Tuning a minibinder against a Vagococcus ribonuclease

The starting design is a 70-residue minibinder that lays a short strand along an exposed strand of its target, a ribonuclease HI family protein from Vagococcus. All structures and binding effects described here are computed predictions, not laboratory measurements.

Target sequence: MLKIYIDASTKGNPGPSGLGLLYIIDDQQVQMALPASVMSNHEAEFLALQTALEFAIEKNWHHQTTYVYSDSKVVVQTIDKQYTHNKIFKPYLIKIEHLLQKFPIIFIQWLPEAKNKGADNLARQGLAKKLKQKELL

Starting binder: QEFYAPFSMRVKDPELKRAGYEEFLRELRRQIAEARARGDGERLRELLEFLARFLEEWEAWERREARRAA

Modelled complex:
Amino acid sequence: MLKIYIDASTKGNPGPSGLGLLYIIDDQQVQMALPASVMSNHEAEFLALQTALEFAIEKNWHHQTTYVYSDSKVVVQTIDKQYTHNKIFKPYLIKIEHLLQKFPIIFIQWLPEAKNKGADNLARQGLAKKLKQKELL
Amino acid sequence: QEFYAPFSMRVKDPELKRAGYEEFLRELRRQIAEARARGDGERLRELLEFLARFLEEWEAWERREARRAA
Repeated sequence: MLKIYIDASTKGNPGPSGLGLLYIIDDQQVQMALPASVMSNHEAEFLALQTALEFAIEKNWHHQTTYVYSDSKVVVQTIDKQYTHNKIFKPYLIKIEHLLQKFPIIFIQWLPEAKNKGADNLARQGLAKKLKQKELL
Repeated sequence: QEFYAPFSMRVKDPELKRAGYEEFLRELRRQIAEARARGDGERLRELLEFLARFLEEWEAWERREARRAA
């Protein structure tokens, strides 16, 4: 069984961003804190989901029952509906739909921010990496 | 497994999806009973909201499967 907690952190809206990805596999954890470019907070949440799925497939972890948790209602509702009016979100939705087809069993659920602190901390670390990159220019 | 709405369940095999709905219902009923027994009204409300949405999704899926099999 694979559990994935995702979050994003953006300074401003839009602004420099960071992604937090927490994988739990059989009592092991894989933690990723990634810098991301300037985008809105909602776009960063979609990028976090896309990136999380891409990495799981690259690691060949996608053949087991997978649970994905996000504190973004916009992301989870958009995936559930399989539709968005938003021109910025639509390319993400198309890519995510293609990635989801590679998982035999995947469940995507919203959860309160208070229960997503691990991914939130990683997203803040990813943002800090992005901001440090800008300072060293 | 903690249950919150909204959610999306993606399962390729219809028989596995039905089994998944059944497993989730059993676990959801167990957690509702526990929340009720300990007087956790906030958690009970969240679980009942999830249950209502979950049953609607399951029924809609079964209707689609019945049309596909026809």

The binder's Pro6, Ser8, Arg10 and Lys12 form backbone hydrogen bonds with the target's Trp110, Ile108, Ile106 and Pro104, respectively. Binder Arg10 also makes a salt bridge to target Glu97, while Phe24, on the binder's first helix, rests against target Tyr67 and Phe107. Each step edits the template, meaning the best binder so far.

Step 1. The edit p.Phe3His, in the binder's opening loop, is predicted to be severely damaging. Phe3 only grazes target Gln109, yet with the smaller, more polar histidine the binder has no reliable placement. So faint a contact does not explain the loss.

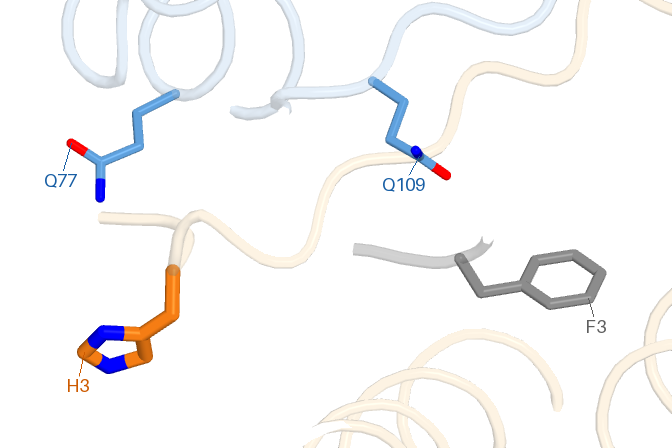
The p.Phe3His variant overlaid on the earlier pose near target Gln77 and Gln109, with the old side chain gray, the new one orange and target residues blue. The close-ups each come from a single predicted structure, whose polar contacts are dashed; some don't hold up in repeat predictions, and the text doesn't count them.

Step 2. In the binder's strand, p.Ser8Leu is also predicted to be highly damaging. Ser8 sits against target Asp80 and pairs its backbone with target Ile108, whereas the leucine variant finds no convincing pose. A bulky, oily side chain may fit poorly beside that acid.

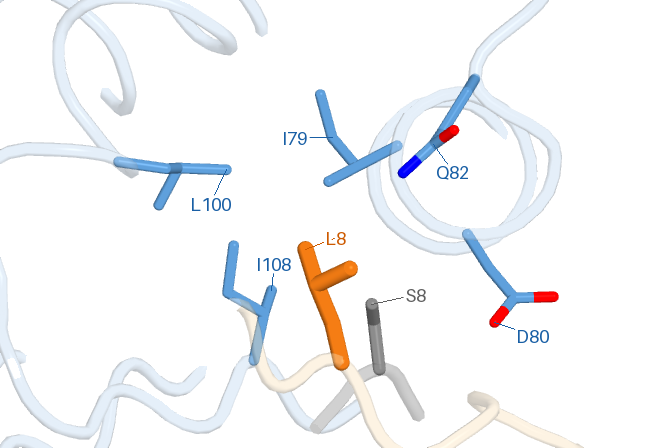
The p.Ser8Leu edit with target Ile79, Asp80 and Ile108.

Step 3. Back in the opening loop, p.Phe3Asn is predicted to be very damaging. The asparagine brushes target Lys73 instead of Gln109, the binder shifts, and its Gln1 leaves target Tyr67 and Tyr69. Both polar replacements fare badly, so Phe3 may help shape the loop in this template.

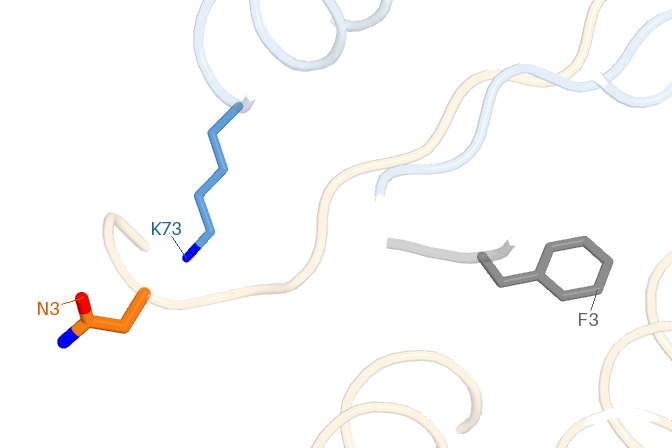
The p.Phe3Asn edit near target Lys73, with the old binder overlaid on the new pose.

Step 4. On the binder's second helix, p.Arg43Trp is predicted to be advantageous and enters the template. Arg43 has no lasting contact, but tryptophan lies against target Leu111, Pro112 and Lys115. Its broad ring plausibly suits these nonpolar surfaces, including the lysine's carbon chain. The pose adjusts too: binder Gln1 releases the target tyrosines, while binder Ala5 meets target Asp80 and binder Arg10 meets target Leu100.

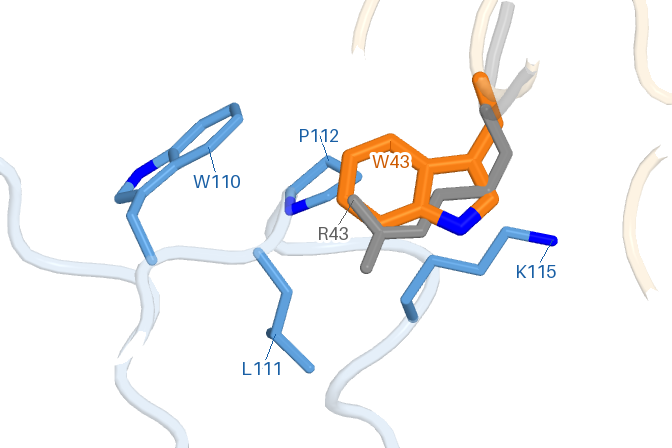
The p.Arg43Trp edit with target Trp110, Leu111, Pro112 and Lys115, with the old binder overlaid on the new pose.

Step 5. The prediction for p.Ala19Glu, on the first helix, is advantageous, and this edit is carried forward too. Alanine makes no consistent contact, while the longer glutamate reaches target Ile105. Its carbon stem may cover the isoleucine while its charged tip stays in water.

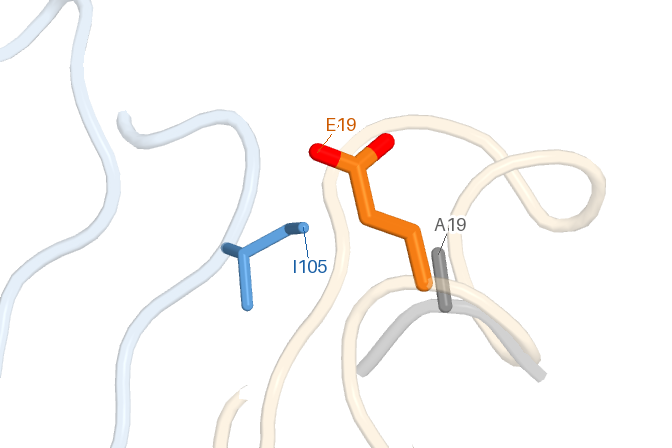
The p.Ala19Glu edit beside target Ile105.

Step 6. Together, p.Glu2His, p.Pro6Phe and p.Phe7Glu are predicted to be severely damaging. The binder's strand slides along its partner. Binder residue 2 moves from target Gln77 to Trp110, residue 6 trades its backbone bond with target Trp110 for packing on Phe107, and residue 7 leaves target Gln109 to pair with Ile106. Binder Ser8 also loses target Ile108. The altered pairing is a likely cause, though no single edit can be blamed.

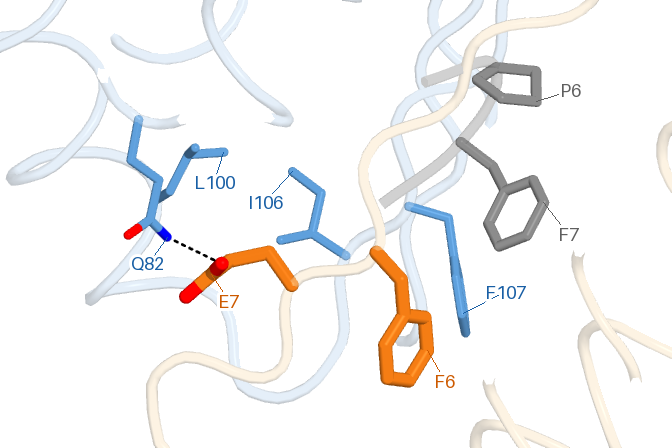
The p.Phe7Glu and p.Pro6Phe edits with target Leu100, Ile106 and Phe107, with the old binder overlaid on the new pose.

Step 7. Made alone, p.Pro6Trp is predicted to be strongly damaging. The tryptophan settles among target Ile79, Asp80, Leu100, Ile106 and Ile108, but the strand slips by two residues: binder Tyr4 now pairs with target Trp110, and binder Ser8 with target Ile106. Proline, with its restricted backbone, may keep the strands aligned in a way neither aromatic replacement does.

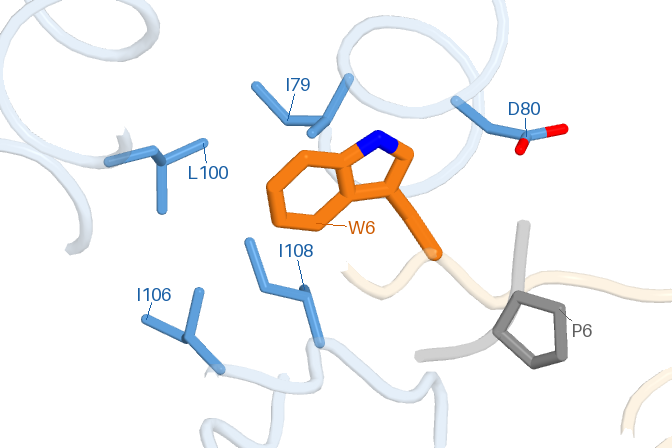
The p.Pro6Trp edit with target Ile79, Leu100, Ile106 and Ile108, with the old binder overlaid on the new pose.

Step 8. The combination of p.Tyr4Trp, p.Arg10Tyr and p.Glu27Ile is predicted to be very damaging, leaving no dependable pose. In the template, binder Tyr4 touches target Lys73, Arg10 forms its salt bridge with target Glu97, and Glu27, on the first helix, forms another with target Lys3. Neutral replacements cannot keep these charge pairs, but this step cannot separate the edits' effects.

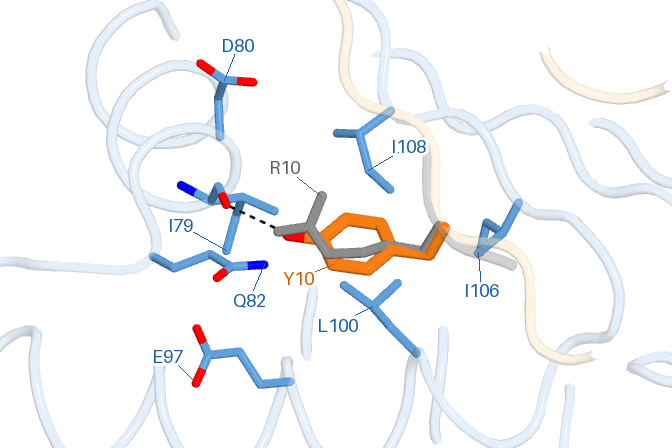
The p.Arg10Tyr edit with target Ile79, Gln82, Glu97 and Leu100.

Step 9. Within the strand, p.Phe7Trp is predicted to be tolerated, with essentially no change, so the template keeps Phe7. Either ring leans on target Gln109. There appears to be room for the larger one, but little for it to gain.

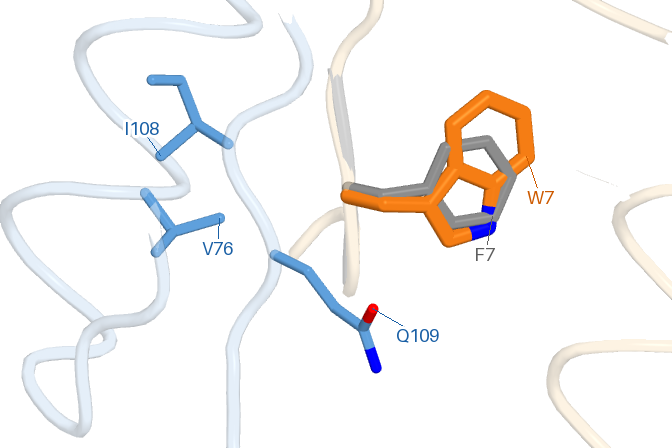
The p.Phe7Trp edit with target Val76, Ile108 and Gln109.

Step 10. Reversing a charge on the first helix, p.Glu19Arg is predicted to be heavily damaging. Both side chains touch target Ile105, so the contacts do not account for the difference. Since glutamate outperforms both alanine and arginine, negative charge may matter here as well as reach.

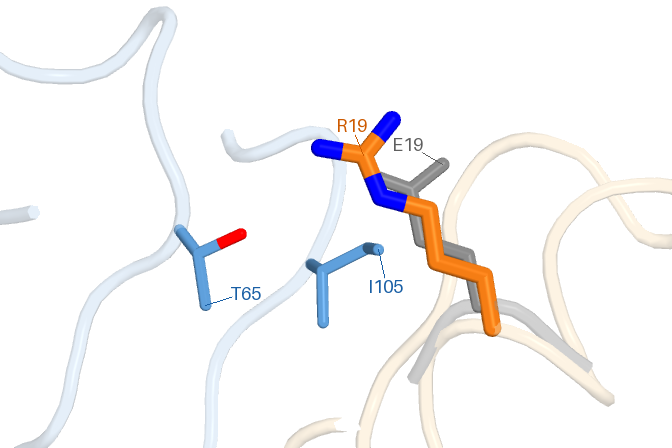
The p.Glu19Arg edit with target Thr65 and Ile105.

Step 11. On the second helix, p.Phe50Tyr is predicted to be plainly damaging. Phenylalanine rests on target Trp110, whereas tyrosine rests on target Gln109 and hydrogen bonds to the Trp110 backbone. The new bond may not repay the cost of drawing a hydroxyl out of water.

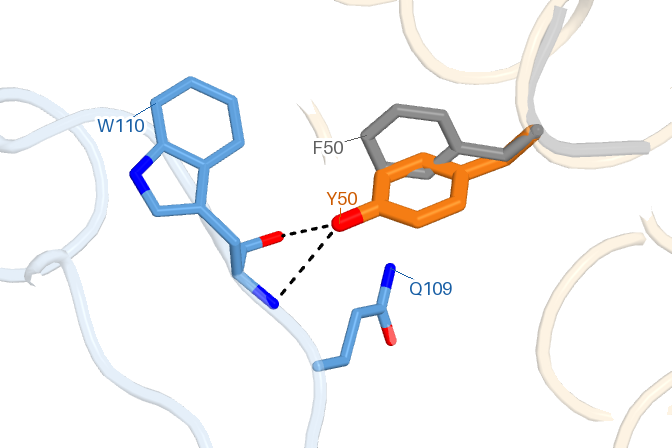
The p.Phe50Tyr edit with target Gln109 and Trp110.

Step 12. As a set, p.Gly20Ala, p.Phe24Tyr and p.Phe50Leu are predicted to be tolerated, offering no clear gain, and are not adopted. Binder Ala20 sits against target Ile105, which glycine only skims. Tyr24 keeps the contacts with target Tyr67 and Phe107 and adds a hydrogen bond to target Gln109, while Leu50 moves from target Trp110 to Gln109. Gains and losses may cancel, or each edit may matter little.

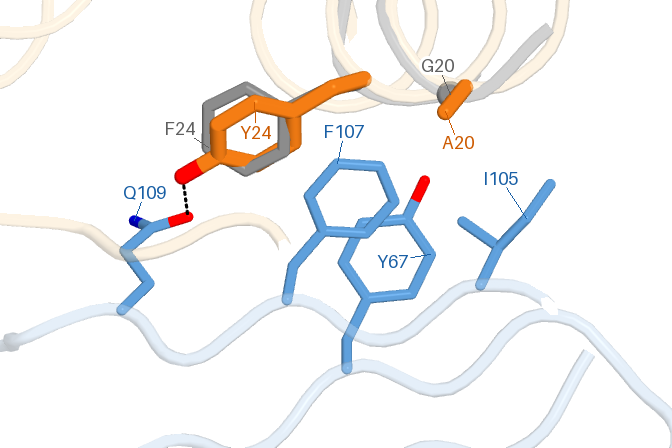
The p.Phe24Tyr and p.Gly20Ala edits with target Tyr67, Ile105, Phe107 and Gln109.

Step 13. By itself, p.Glu27Ile is predicted to be severely damaging, and the binder loses any credible placement. Glu27 pairs with target Lys3, lies against target Tyr67 and hydrogen bonds to target Tyr69. Isoleucine can supply neither polar interaction, which probably explains the loss. This edit alone could account for step 8.

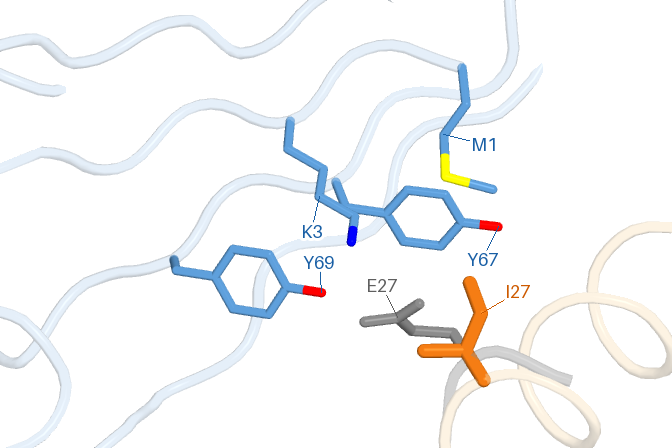
The p.Glu27Ile edit with target Lys3, Tyr67 and Tyr69.

Step 14. In the strand, p.Arg10Asn is predicted to be highly damaging. Arginine stretches across target Gln82, Leu100 and Ile106, bonding to the Ile79 backbone and pairing with Glu97. Asparagine instead bonds to the backbone of target Leu100 and Phe103, and the strand shifts so that residue 10 pairs with target Pro104. Arginine's length and charge together seem to anchor the original alignment.

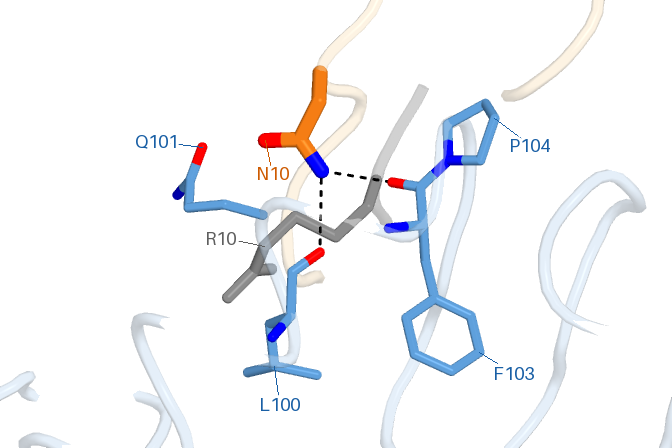
The p.Arg10Asn edit with target Leu100, Phe103 and Pro104, with the old binder overlaid on the new pose.

Step 15. For p.Gly20Val, on the first helix, the predicted effect is very damaging. Valine presses on target Ile105 and Phe107, which glycine hardly reaches, but binder Leu16 loses target Pro104 and Ile105, and binder Glu19 loses Ile105 as well. The branched side chain may wedge the helix away, where the smaller alanine of step 12 fits.

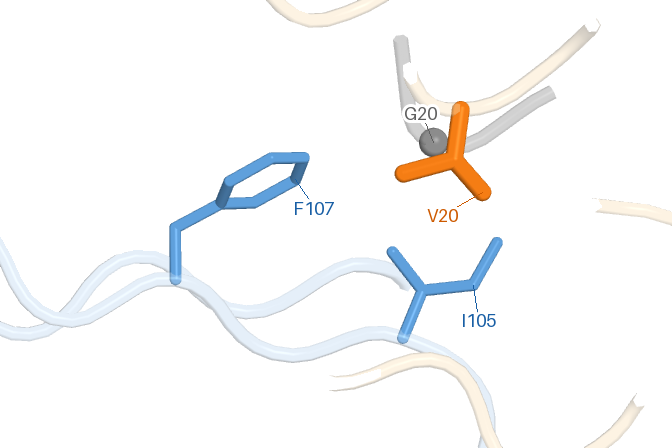
The p.Gly20Val edit with target Ile105 and Phe107.

Step 16. In the loop between the binder's helices, p.Asp40Asn is predicted to be strongly damaging. Aspartate makes a salt bridge with target Lys115, which asparagine scarcely touches, and binder Leu16 also leaves target Pro104. The two side chains are nearly the same shape, which points to charge as the cause.

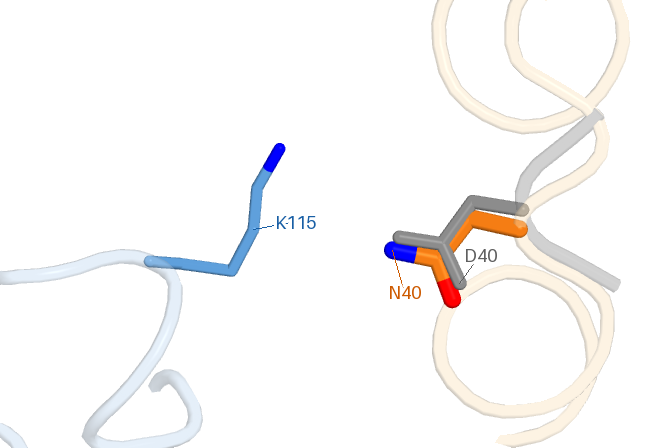
The p.Asp40Asn edit beside target Lys115.

Step 17. Combining p.Val11Ile, p.Phe24Met and p.Glu27Met is predicted to be severely damaging, with no trustworthy pose. In the template, binder Val11 touches target Ile105, Phe24 covers target Tyr67 and Phe107, and Glu27 engages target Lys3 and Tyr69. Losing the acid is a plausible cause given step 13, although the other edits may contribute.

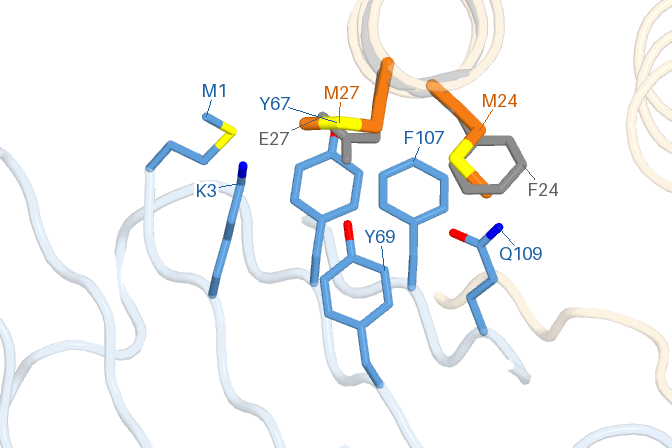
The p.Glu27Met and p.Phe24Met edits with target Lys3, Tyr67, Tyr69 and Phe107.

Step 18. Jointly, p.Lys12Arg, p.Gly20Ala and p.Glu23Ala are predicted to be advantageous, and all join the template. Just past the strand, binder Arg12 keeps lysine's contacts with target Pro104 and adds a hydrogen bond to the backbone of target Lys102. On the first helix, Ala20 meets target Ile105, while Ala23 gives up glutamate's bond to target Thr65 but keeps its backbone bond to target Tyr67. Arginine's extra bond and alanine's liking for helices may both help, but the credit belongs to the set.

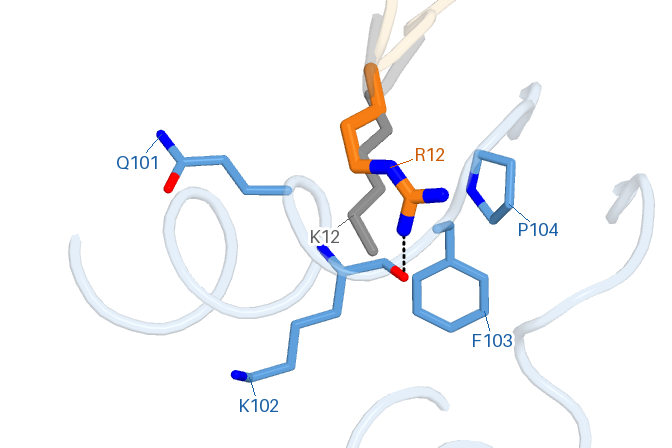
The p.Lys12Arg edit with target Lys102, Phe103 and Pro104.

Step 19. Further along the first helix, p.Gln31Asn is predicted to be clearly damaging. Glutamine hydrogen bonds to target Gln109, while the shorter asparagine bonds to target Tyr69, and binder Trp43 loses touch with target Trp110. The amide apparently needs glutamine's reach to find its better partner.

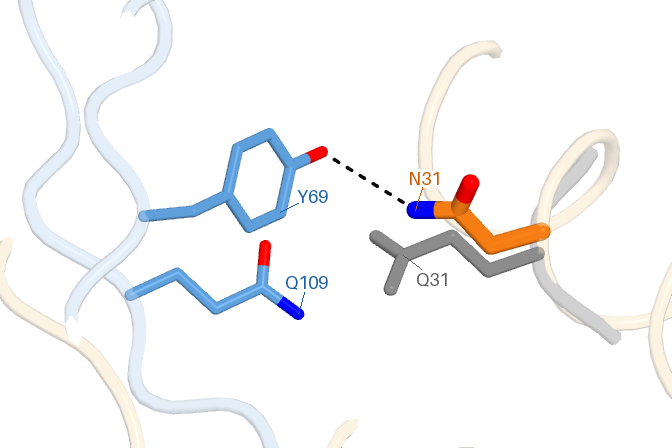
The p.Gln31Asn edit with target Tyr69 and Gln109.

The best design overall is the template from step 18, carrying p.Lys12Arg, p.Ala19Glu, p.Gly20Ala, p.Glu23Ala and p.Arg43Trp. It is predicted to be far better than the starting binder, and its interface is modelled with confidence.

Final binder: QEFYAPFSMRVRDPELKREAYEAFLRELRRQIAEARARGDGEWLRELLEFLARFLEEWEAWERREARRAA

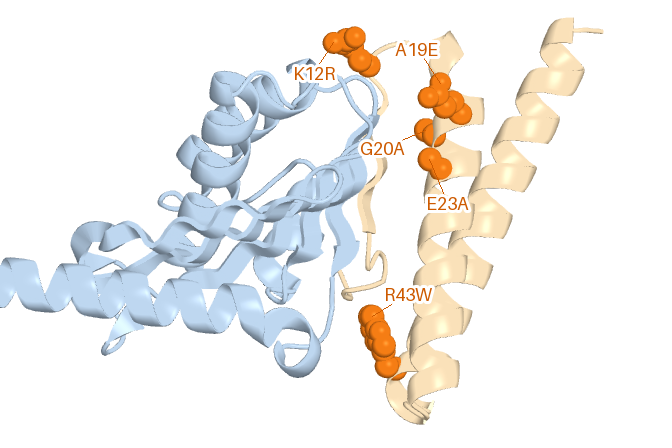
The final complex, with the target pale blue, the binder pale orange and the side chains that differ from the start as orange spheres.

Against this target, the predictions favor a binder strand paired with the stretch from target Pro104 to Trp110, with proline at binder position 6, a small serine at 8, an aromatic ring at 7 and a long, charged arginine at 10. They favor acids at binder positions 27 and 40, facing target Lys3 and Lys115, and glutamine at 31 to reach target Gln109. Around that framework, they favor tryptophan at binder position 43 against target Leu111 and Pro112, an aromatic ring at 24, and glutamate at 19 with a small residue at 20 over target Ile105. Arg12, Ala20 and Ala23 in the binder are favored as a group.

The edits to avoid, by the same predictions, are those that remove a salt bridge, shift the strand pairing or crowd binder positions 8 and 20, along with polar replacements for binder Phe3, arginine at 19 and tyrosine at 50. New contacts tend to be unfavorable when they displace the ones that hold the binder in place.